# Fitting a nanobody to a helical protein surface

How can a binder cover a hydrophobic patch while satisfying the charged and polar groups around it? The Fe-S cluster protector protein from a Chloroflexota bacterium poses this problem on a largely helical surface, where leucines, valines and aromatic rings lie among several glutamates. All structures and binding effects described here are computed predictions, not measurements.

Target sequence: MGGGVRSEGPAVSVCSPAASDMSSIVCVRCGRIAEPMSEPPTGGPLGRQVQASVCPDCWAEWREVSGRVIAHYGLNMGNPDHRHQLRELMKEFLNLASGHQDQAGQ

Starting nanobody: QVQLQESGGGLVQAGGSLRLSCAASGSTSSILAMGWYRQAPGKEREFVAAIMERGAAIYADSVKGRFTISRDNAKNTVYLQMNSLKPEDTAVYYCAVLLYDDDWDQYWGQGTQVTVSS

The predicted pose of the binder on its target:
């Protein structure tokens, strides 16, 4: 006599482990599920890419790394070429170098 | 914790080329970047170039376009190809690694002399 059993068991298994919701991302650097930053952390298309792909903790790590790189390597942030070079390091550190054409574009 | 072995220095005439090598061993899993500094007599040590694991690199203005940094990850070795050398490039060149750890330590090699004669 298995009547009605089907409507009960699977429907209430809402104790499932946490899953991505509408406000979550999977960070491309660390792989953890996190809420994205509320605003792009830097300007332009790159800032929107970071907001969409990188968790706040990994962004905070980049901010610390960039400060050390600037200090240790003597970068002048008024120099456009130094800013370009730092941006390329950022893309590697955050795992953004191939956001649309990963292995094929390498 | 990290040990660095440099090679490739020497005497060369202006306009010539040299290639420096530096192999890292020991606790290398926390290396953020490998690179080179140099110190000329009577001057402070200055940054030359650095490279991250997958090839992103930074160069000092004075060497950009003449020097090329590269890396062989299988050997944990960084190379500095130095072309169009000038007497002003004469210095002791130090391999260095910058760690991504709590202390942000930098480890140094013993240095290799590069002398560019005119």
């Amino acid at each position: 006599m298995g009547g009605g059993v089907r409507s009960e068991g699977p429907a209430v298994s809402v104790c499932s482990p946490a899953a991505s919701d509408m406000s979550s991302i999977v960070c491309v650097r660390c792989g953890r599920i996190a809420e994205p930053m509320s605003e792009p952390p830097t300007g332009g298309p790159l800032g929107r890419q970071v907001q969409a792909s990188v968790c706040p903790d990994c962004w905070a790590e980049w901010r610390e790394v960039s400060g050390r790189v600037i200090a240790h390597y003597g970068l002048n942030m008024g120099n456009p070429d130094h800013r370009h070079q730092l941006r390329e390091l950022m893309k590697e550190f955050l795992n953004l170098a191939s956001g649309h054409q990963d292995q094929a574009g390498q | 914790q990290v040990q660095l072995q440099e090679s490739g220095g020497g005497l060369v005439q202006a306009g010539g080329s040299l290639r420096l090598s530096c192999a890292a061993s020991g606790s290398t899993s926390s290396i953020l970047a490998m690179g080179w500094y140099r110190q000329a007599p009577g001057k402070e040590r200055e940054f030359v170039a650095a490279i991250m694991e997958r090839g992103a690199a930074i160069y000092a203005d004075s060497v950009k376009g003449r020097f090329t940094i590269s890396r062989d990850n299988a050997k944990n070795t960084v190379y500095l190809q130095m072309n169009s050398l000038k007497p002003e490039d004469t210095a002791v060149y130090y391999c260095a690694v910058l760690l991504y750890d709590d202390d942000w330590d930098q480890y140094w090699g013993q240095g290799t002399q590069v002398t560019v004669s005119s």

Numbering runs sequentially along each chain rather than following an antibody scheme. Mutations are always in the binder and are made on the baseline, the best design so far.

## CDR1 and its neighbours

Q: Binder Leu32 rests against target Val65 and Phe93. True or false: the L32V design and the baseline are predicted to bind about equally?

A: False; predicted binding is far worse, and no reliable complex emerges. Valine is shorter and branches nearer the backbone, so it probably cannot reproduce leucine's fit.

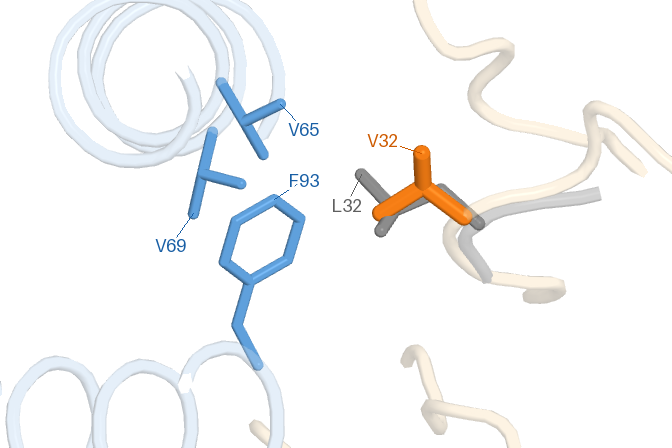
L32V is shown with the old side chain in gray, the new one in orange, and target Val65, Val69 and Phe93 in blue. Each close-up shows one of several predicted models, with close polar atoms joined by dashes; only those that persist from model to model count as bonds in the text.

Q: Binder Ala33 grazes target Tyr73, while the backbones of binder Gly55 and Tyr59 hydrogen-bond to target Glu92 and Gln85, respectively. With A33N/G55N/Y59S, would the modelled complex be more or less stable?

A: Much less stable, with no trustworthy placement of the binder. Losing glycine could strain the CDR2 turn, but the three effects cannot be separated.

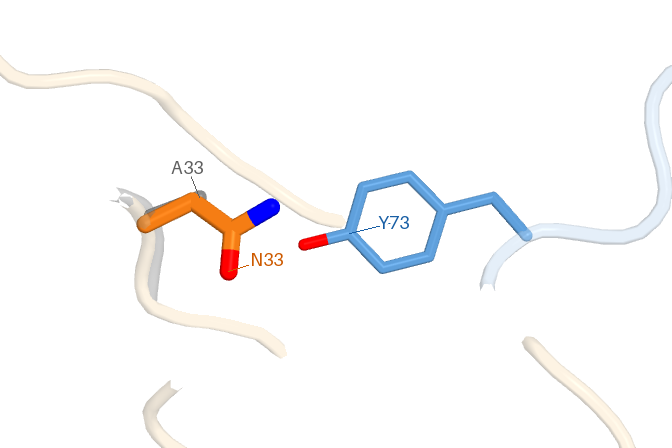
A33N is overlaid on the baseline pose beside target Tyr73.

## CDR3 at target His72 and Tyr73

Q: Binder Leu98 lies against target His72. What is the likely effect of L98H?

A: Likely no real change in predicted binding, so the baseline stays. The histidine touches and hydrogen-bonds to target Tyr73, while binder Trp104 loses its hold on target Glu64. The gains and losses may cancel.

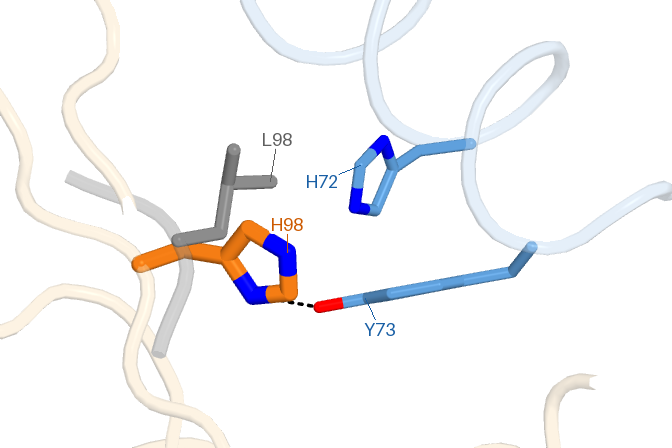
L98H appears with target His72 and Tyr73.

Q: Binder Ile58 contacts target Leu75, Gln85 and Leu89, and binder Leu98 meets target His72. Binder Tyr100 hydrogen-bonds to target Glu61 and covers target Val65 and Phe93. Is I58L/L98M/Y100F predicted to bind worse than the baseline?

A: Yes, it is worse. Binder Leu58 trades target Leu75 for Tyr73, and binder Met98 meets target Val69 and Tyr73. The phenylalanine keeps the ring contacts but cannot hydrogen-bond to target Glu61, and binder Trp104 leaves target Glu64 and Val65. These CDR3 losses may explain the decline, though no mutation is isolated.

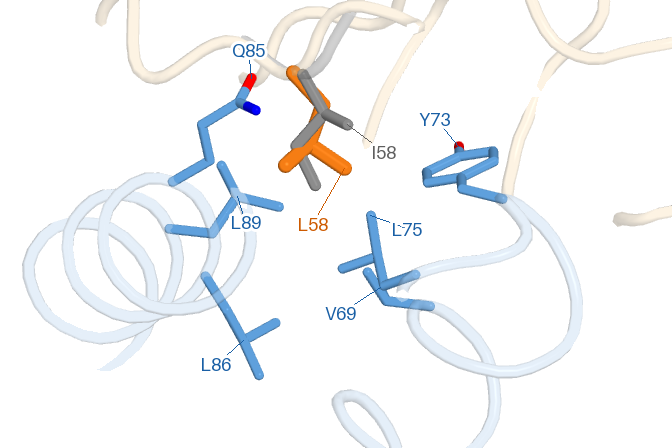
I58L sits among target Tyr73, Leu75, Gln85 and Leu89.

## CDR2 along the target helix

Q: Binder Ala57 only brushes target Gln85 and Leu89. If we make A57L, do we lose predicted affinity?

A: Yes, it falls sharply, and the binding geometry becomes uncertain. Alanine's faint contacts do not explain this; perhaps the extra bulk disturbs how CDR2 lies.

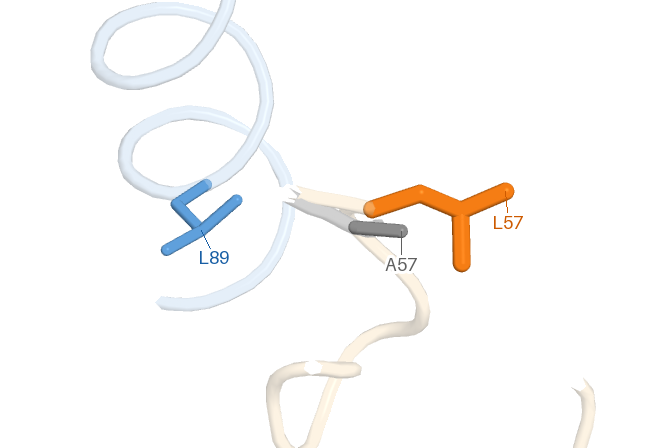
A57L is superimposed on the baseline pose near target Leu89.

Q: Binder Glu53 hydrogen-bonds through its backbone to target Glu92. What is the predicted binding outcome of E53R?

A: An improvement, and E53R joins the baseline. The arginine keeps the same backbone bond and adds no contact. The likely reason is electrostatic: a positive charge replaces a negative one near target Glu92, which can help even without a salt bridge.

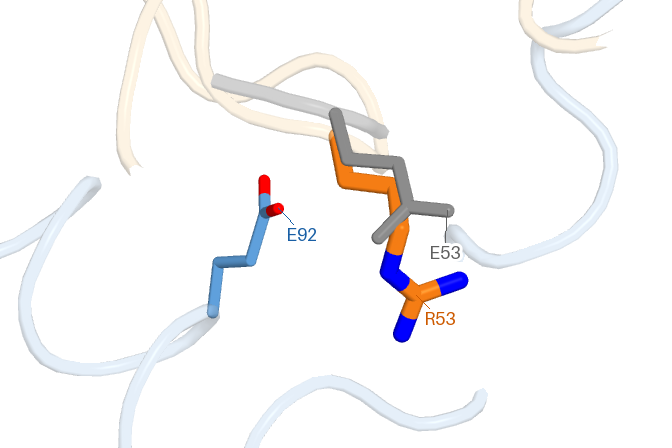
E53R is shown beside target Glu92.

Q: Binder Arg54 lies against target Glu92 and hydrogen-bonds to it and to target Asn95. Binder Tyr59 bonds through its backbone to target Gln85, and binder Tyr100 engages target Glu61, Val65 and Phe93. True or false: R54K/Y59P/Y100L and the baseline are expected to bind about equally?

A: False; expected binding is far worse. The lysine keeps most contacts but loses the bond to the backbone of target Glu92. Binder Pro59 and Leu100 scarcely reach their partners, as might follow from proline's missing amide hydrogen and leucine's shorter reach. Several losses probably add up.

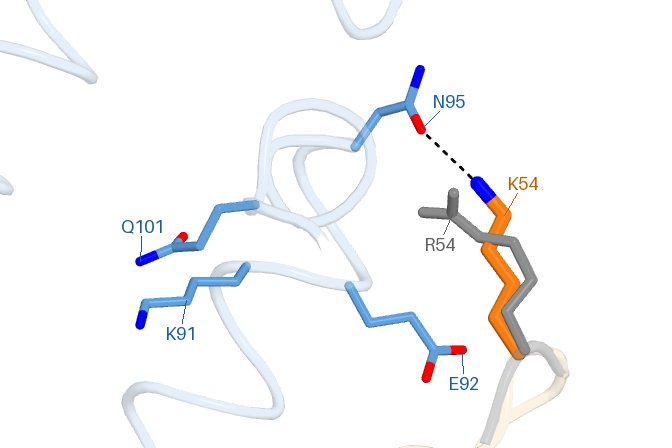
R54K appears with target Lys91, Glu92, Asn95 and Gln101.

Q: Binder Ile58 nestles among target Leu75, Gln85 and Leu89. If I58F goes into the binder, is the modelled complex more or less stable?

A: Much less stable, with no dependable bound arrangement. Both residues are hydrophobic, so the likely problem is shape: a rigid ring may not fit this space.

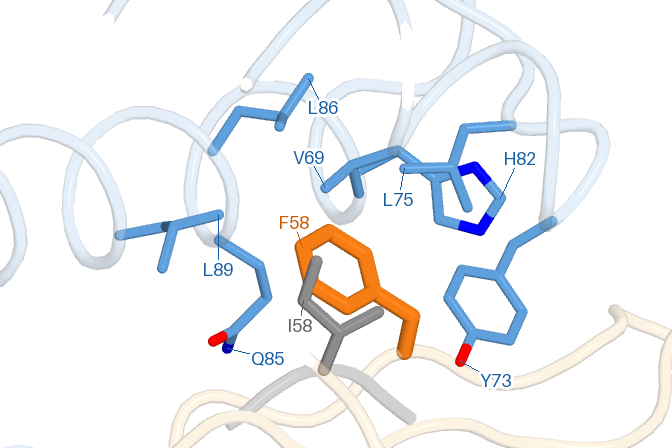
I58F is surrounded by target Tyr73, Leu75, Gln85, Leu86 and Leu89.

## The CDR3 flank and the CDR2 contacts

Q: Binder Gln106 makes only glancing contact with target His72 and Tyr73. What is the likely effect of Q106D?

A: A loss in predicted binding. The aspartate has no lasting target contact, binder Tyr100 loses target Val65, and binder Trp104 loses target Glu64, although binder Ile58 gains target Tyr73. Another negative charge may shift the already acidic CDR3.

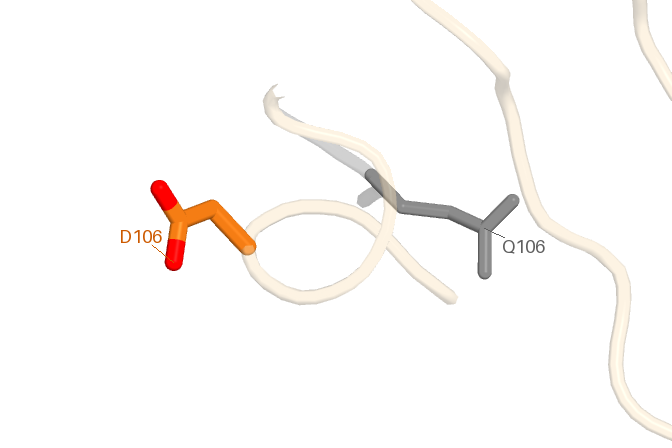
Q106D is shown with the old binder laid onto the new pose and no target residue close enough to draw.

Q: Binder Arg54 bonds to target Glu92 and Asn95, and binder Ile58 meets target Leu75, Gln85 and Leu89. Binder Trp104 lies across target Glu64, Val65 and Arg68, hydrogen-bonding to the glutamate. Is R54H/I58F/W104V predicted to bind worse than the baseline?

A: Yes, far worse, and its placement is unresolved. I58F is already damaging alone and could suffice, so this says little about the other two mutations.

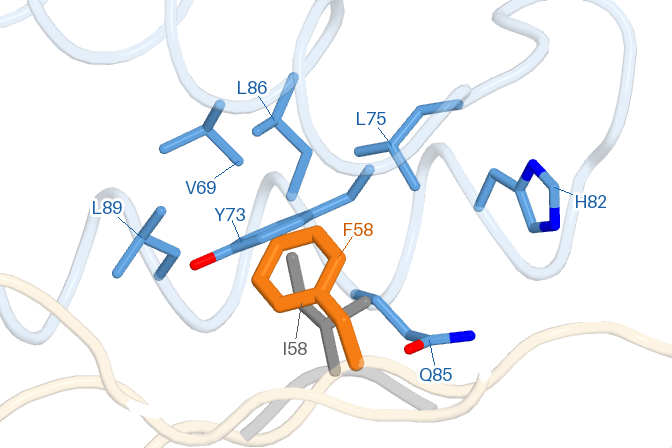
I58F is drawn with target Val69, Tyr73, Leu75, Gln85 and Leu89.

Q: Binder Met52 presses against target Leu89, Glu92 and Phe93. Binder Arg54 holds target Glu92 and Asn95, and binder Trp104 covers target Glu64, Val65 and Arg68. If we make M52Y/R54N/W104Y, do we lose computed affinity?

A: Yes, it falls steeply, leaving no credible complex. A ring in place of flexible methionine may crowd the helix, while the two smaller replacements may leave gaps. Any of them could contribute.

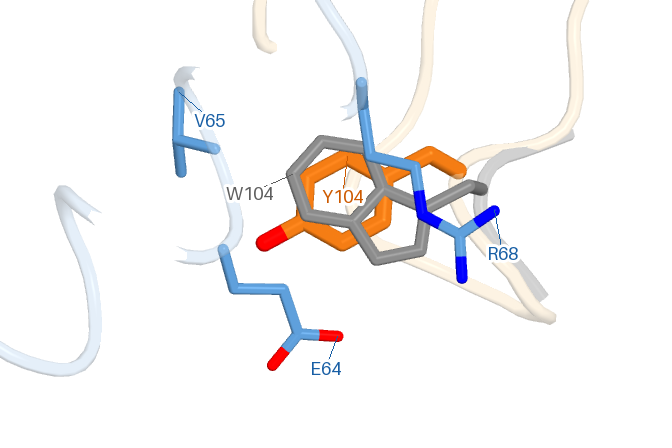
W104Y is overlaid on the baseline pose by target Glu64, Val65 and Arg68.

Q: Binder Ile58 touches target Gln85 and two target leucines, Leu75 and Leu89. What is the predicted binding outcome of I58Q?

A: A large reduction, with no well-defined binding mode. Burying an amide costs its hydrogen bonds to water, and these mostly nonpolar surroundings probably offer little in return.

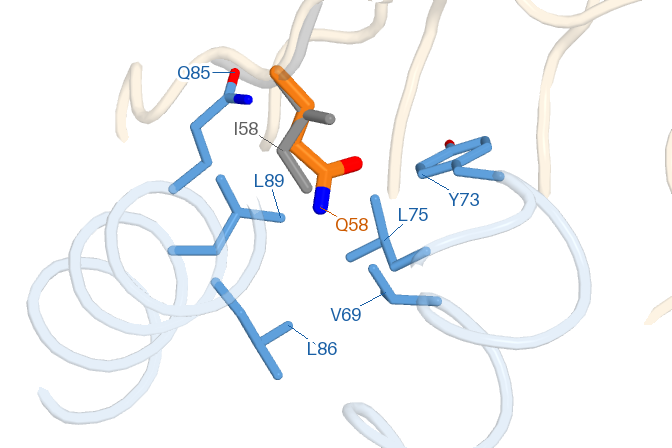
I58Q is placed on the baseline pose among target Leu75, Gln85 and Leu89.

Q: Binder Leu32 contacts target Val65 and Phe93, binder Arg54 bonds to target Glu92 and Asn95, and the backbone of binder Tyr59 bonds to target Gln85. True or false: L32Y/R54H/Y59H and the baseline are predicted to bind about equally?

A: False; predicted binding is far worse, and the new contacts cannot be assigned. Tyrosine may be too bulky at binder position 32 and histidine too short at 54, but neither is tested alone.

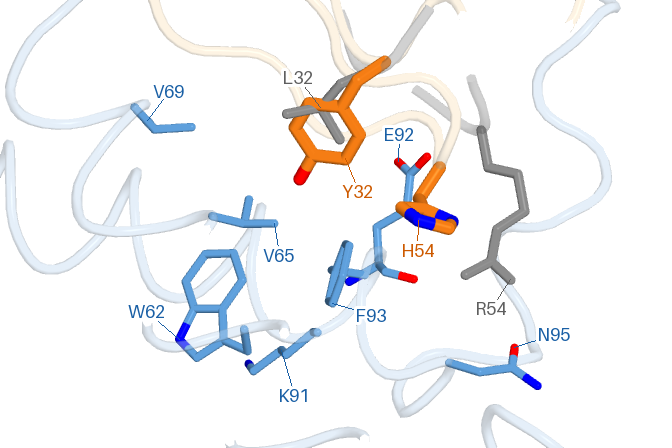
R54H and L32Y are overlaid on the baseline pose with target Val65, Glu92, Phe93 and Asn95.

## The hydrophobic centre and its polar rim

Q: Binder Ala33 skims target Tyr73, binder Ile58 meets target Leu75, Gln85 and Leu89, and binder Leu98 touches target His72. With A33L/I58L/L98W, would the modelled complex be more or less stable?

A: More stable, and all three mutations join E53R in the baseline. Binder Leu33 and Leu58 both settle against target Tyr73, and binder Trp98 spans target Arg68, Val69, His72 and Tyr73. Binder Tyr37 gives up target Tyr73 and moves its hydrogen bond from the backbone of target His72 to the side chain.

Fuller burial around target Tyr73 plausibly explains the gain. Credit belongs to the set, especially since I58L also appears in the less favorable I58L/L98M/Y100F design.

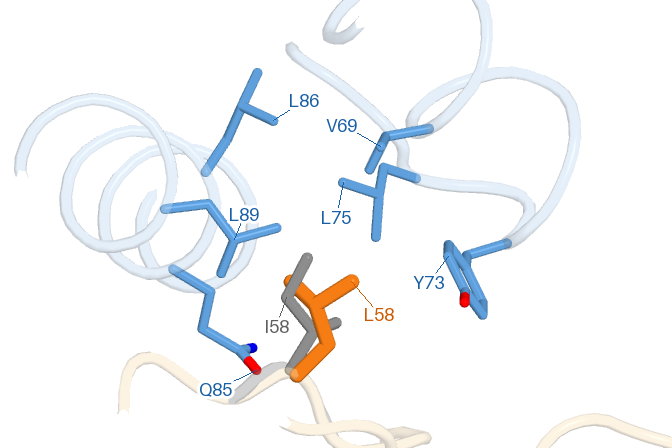
I58L appears with target Val69, Tyr73, Leu75, Gln85 and Leu89.

Q: The backbones of binder Gly55 and Tyr59 bond to target Glu92 and Gln85. Binder Tyr100 hydrogen-bonds to target Glu61 and also touches target Val65 and Phe93. What is the likely effect of G55D/Y59D/Y100M?

A: A loss in predicted binding, despite some added contacts elsewhere. Both aspartates still hydrogen-bond to the same partners, and the methionine retains the packing but not the bond to target Glu61. That loss, or extra negative charge facing an acidic surface, may be responsible.

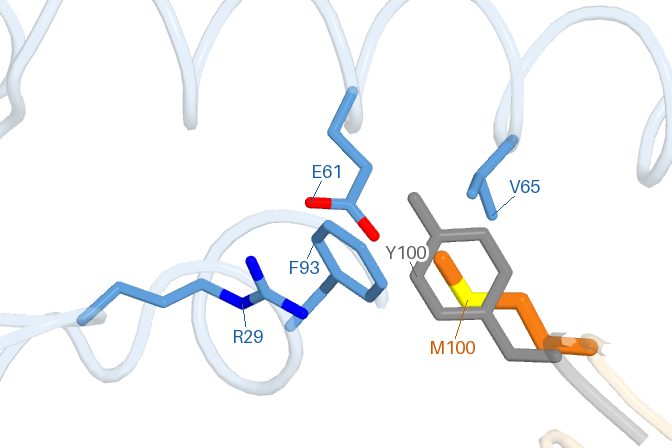
Y100M is shown with target Arg29, Glu61, Val65 and Phe93.

Q: Binder Leu32 touches target Phe93, binder Met52 meets target Leu89, Glu92 and Phe93, and binder Leu58 contacts target Tyr73, Gln85 and Leu89. Is L32Y/M52L/L58G expected to bind worse than the baseline?

A: Yes, far worse, with no convincing docked structure. Glycine probably leaves a cavity, and the other mutations may spoil the fit around target Phe93. Their individual shares are unknown.

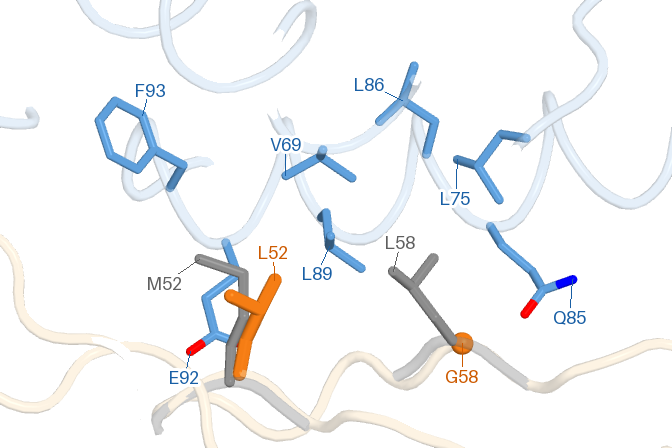
M52L and L58G are superimposed on the baseline pose near target Leu75, Gln85, Leu89 and Phe93.

Q: Binder Arg54 lies along target Glu92, bonding to that residue's backbone and to target Asn95. If we make R54N, do we lose predicted affinity?

A: Yes, it drops greatly, and the binder has no reliable position. Asparagine can hydrogen-bond, but it likely lacks the reach and positive charge that suit arginine to this spot.

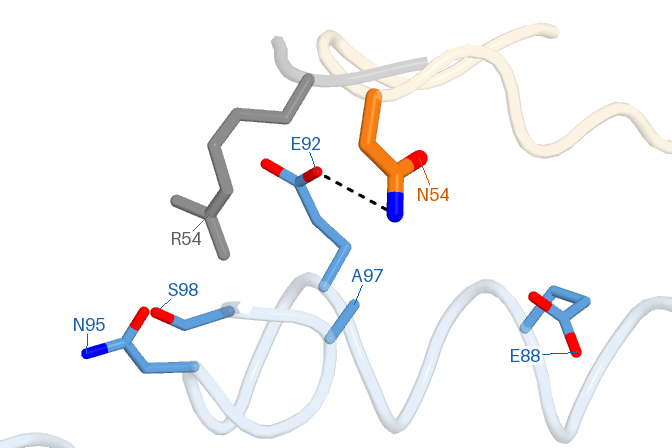
R54N is laid onto the baseline pose beside target Glu88, Glu92 and Asn95.

## The whole interface

The best design carries A33L/E53R/I58L/L98W. It is predicted to bind far better than the starting nanobody, and its interface is modelled with confidence.

Final sequence: QVQLQESGGGLVQAGGSLRLSCAASGSTSSILLMGWYRQAPGKEREFVAAIMRRGAALYADSVKGRFTISRDNAKNTVYLQMNSLKPEDTAVYYCAVWLYDDDWDQYWGQGTQVTVSS

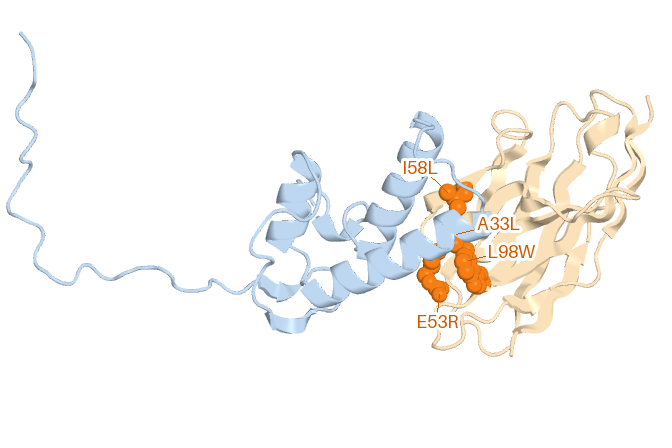
The final complex shows the target in pale blue and the binder in pale orange, with the side chains of A33L/E53R/I58L/L98W as orange spheres.

The predictions favor a closely fitted hydrophobic centre. Binder Leu33, Leu58 and Trp98 together surround target Tyr73, while binder Leu32 and Met52 cover target Phe93. Binder position 58 suits a branched aliphatic side chain over phenylalanine or glutamine, position 32 suits leucine over valine, and position 57 appears best kept small.

At the rim, they favor arginine at binder positions 53 and 54, with the CDR2 backbone bonds to target Glu92 and Gln85 intact. Aromatic hydrogen-bond donors at binder positions 100 and 104 also look worth keeping, though they are changed only in combinations. The changes to avoid are those that crowd or hollow out the centre, shorten binder Arg54, or add negative charge near this acidic face.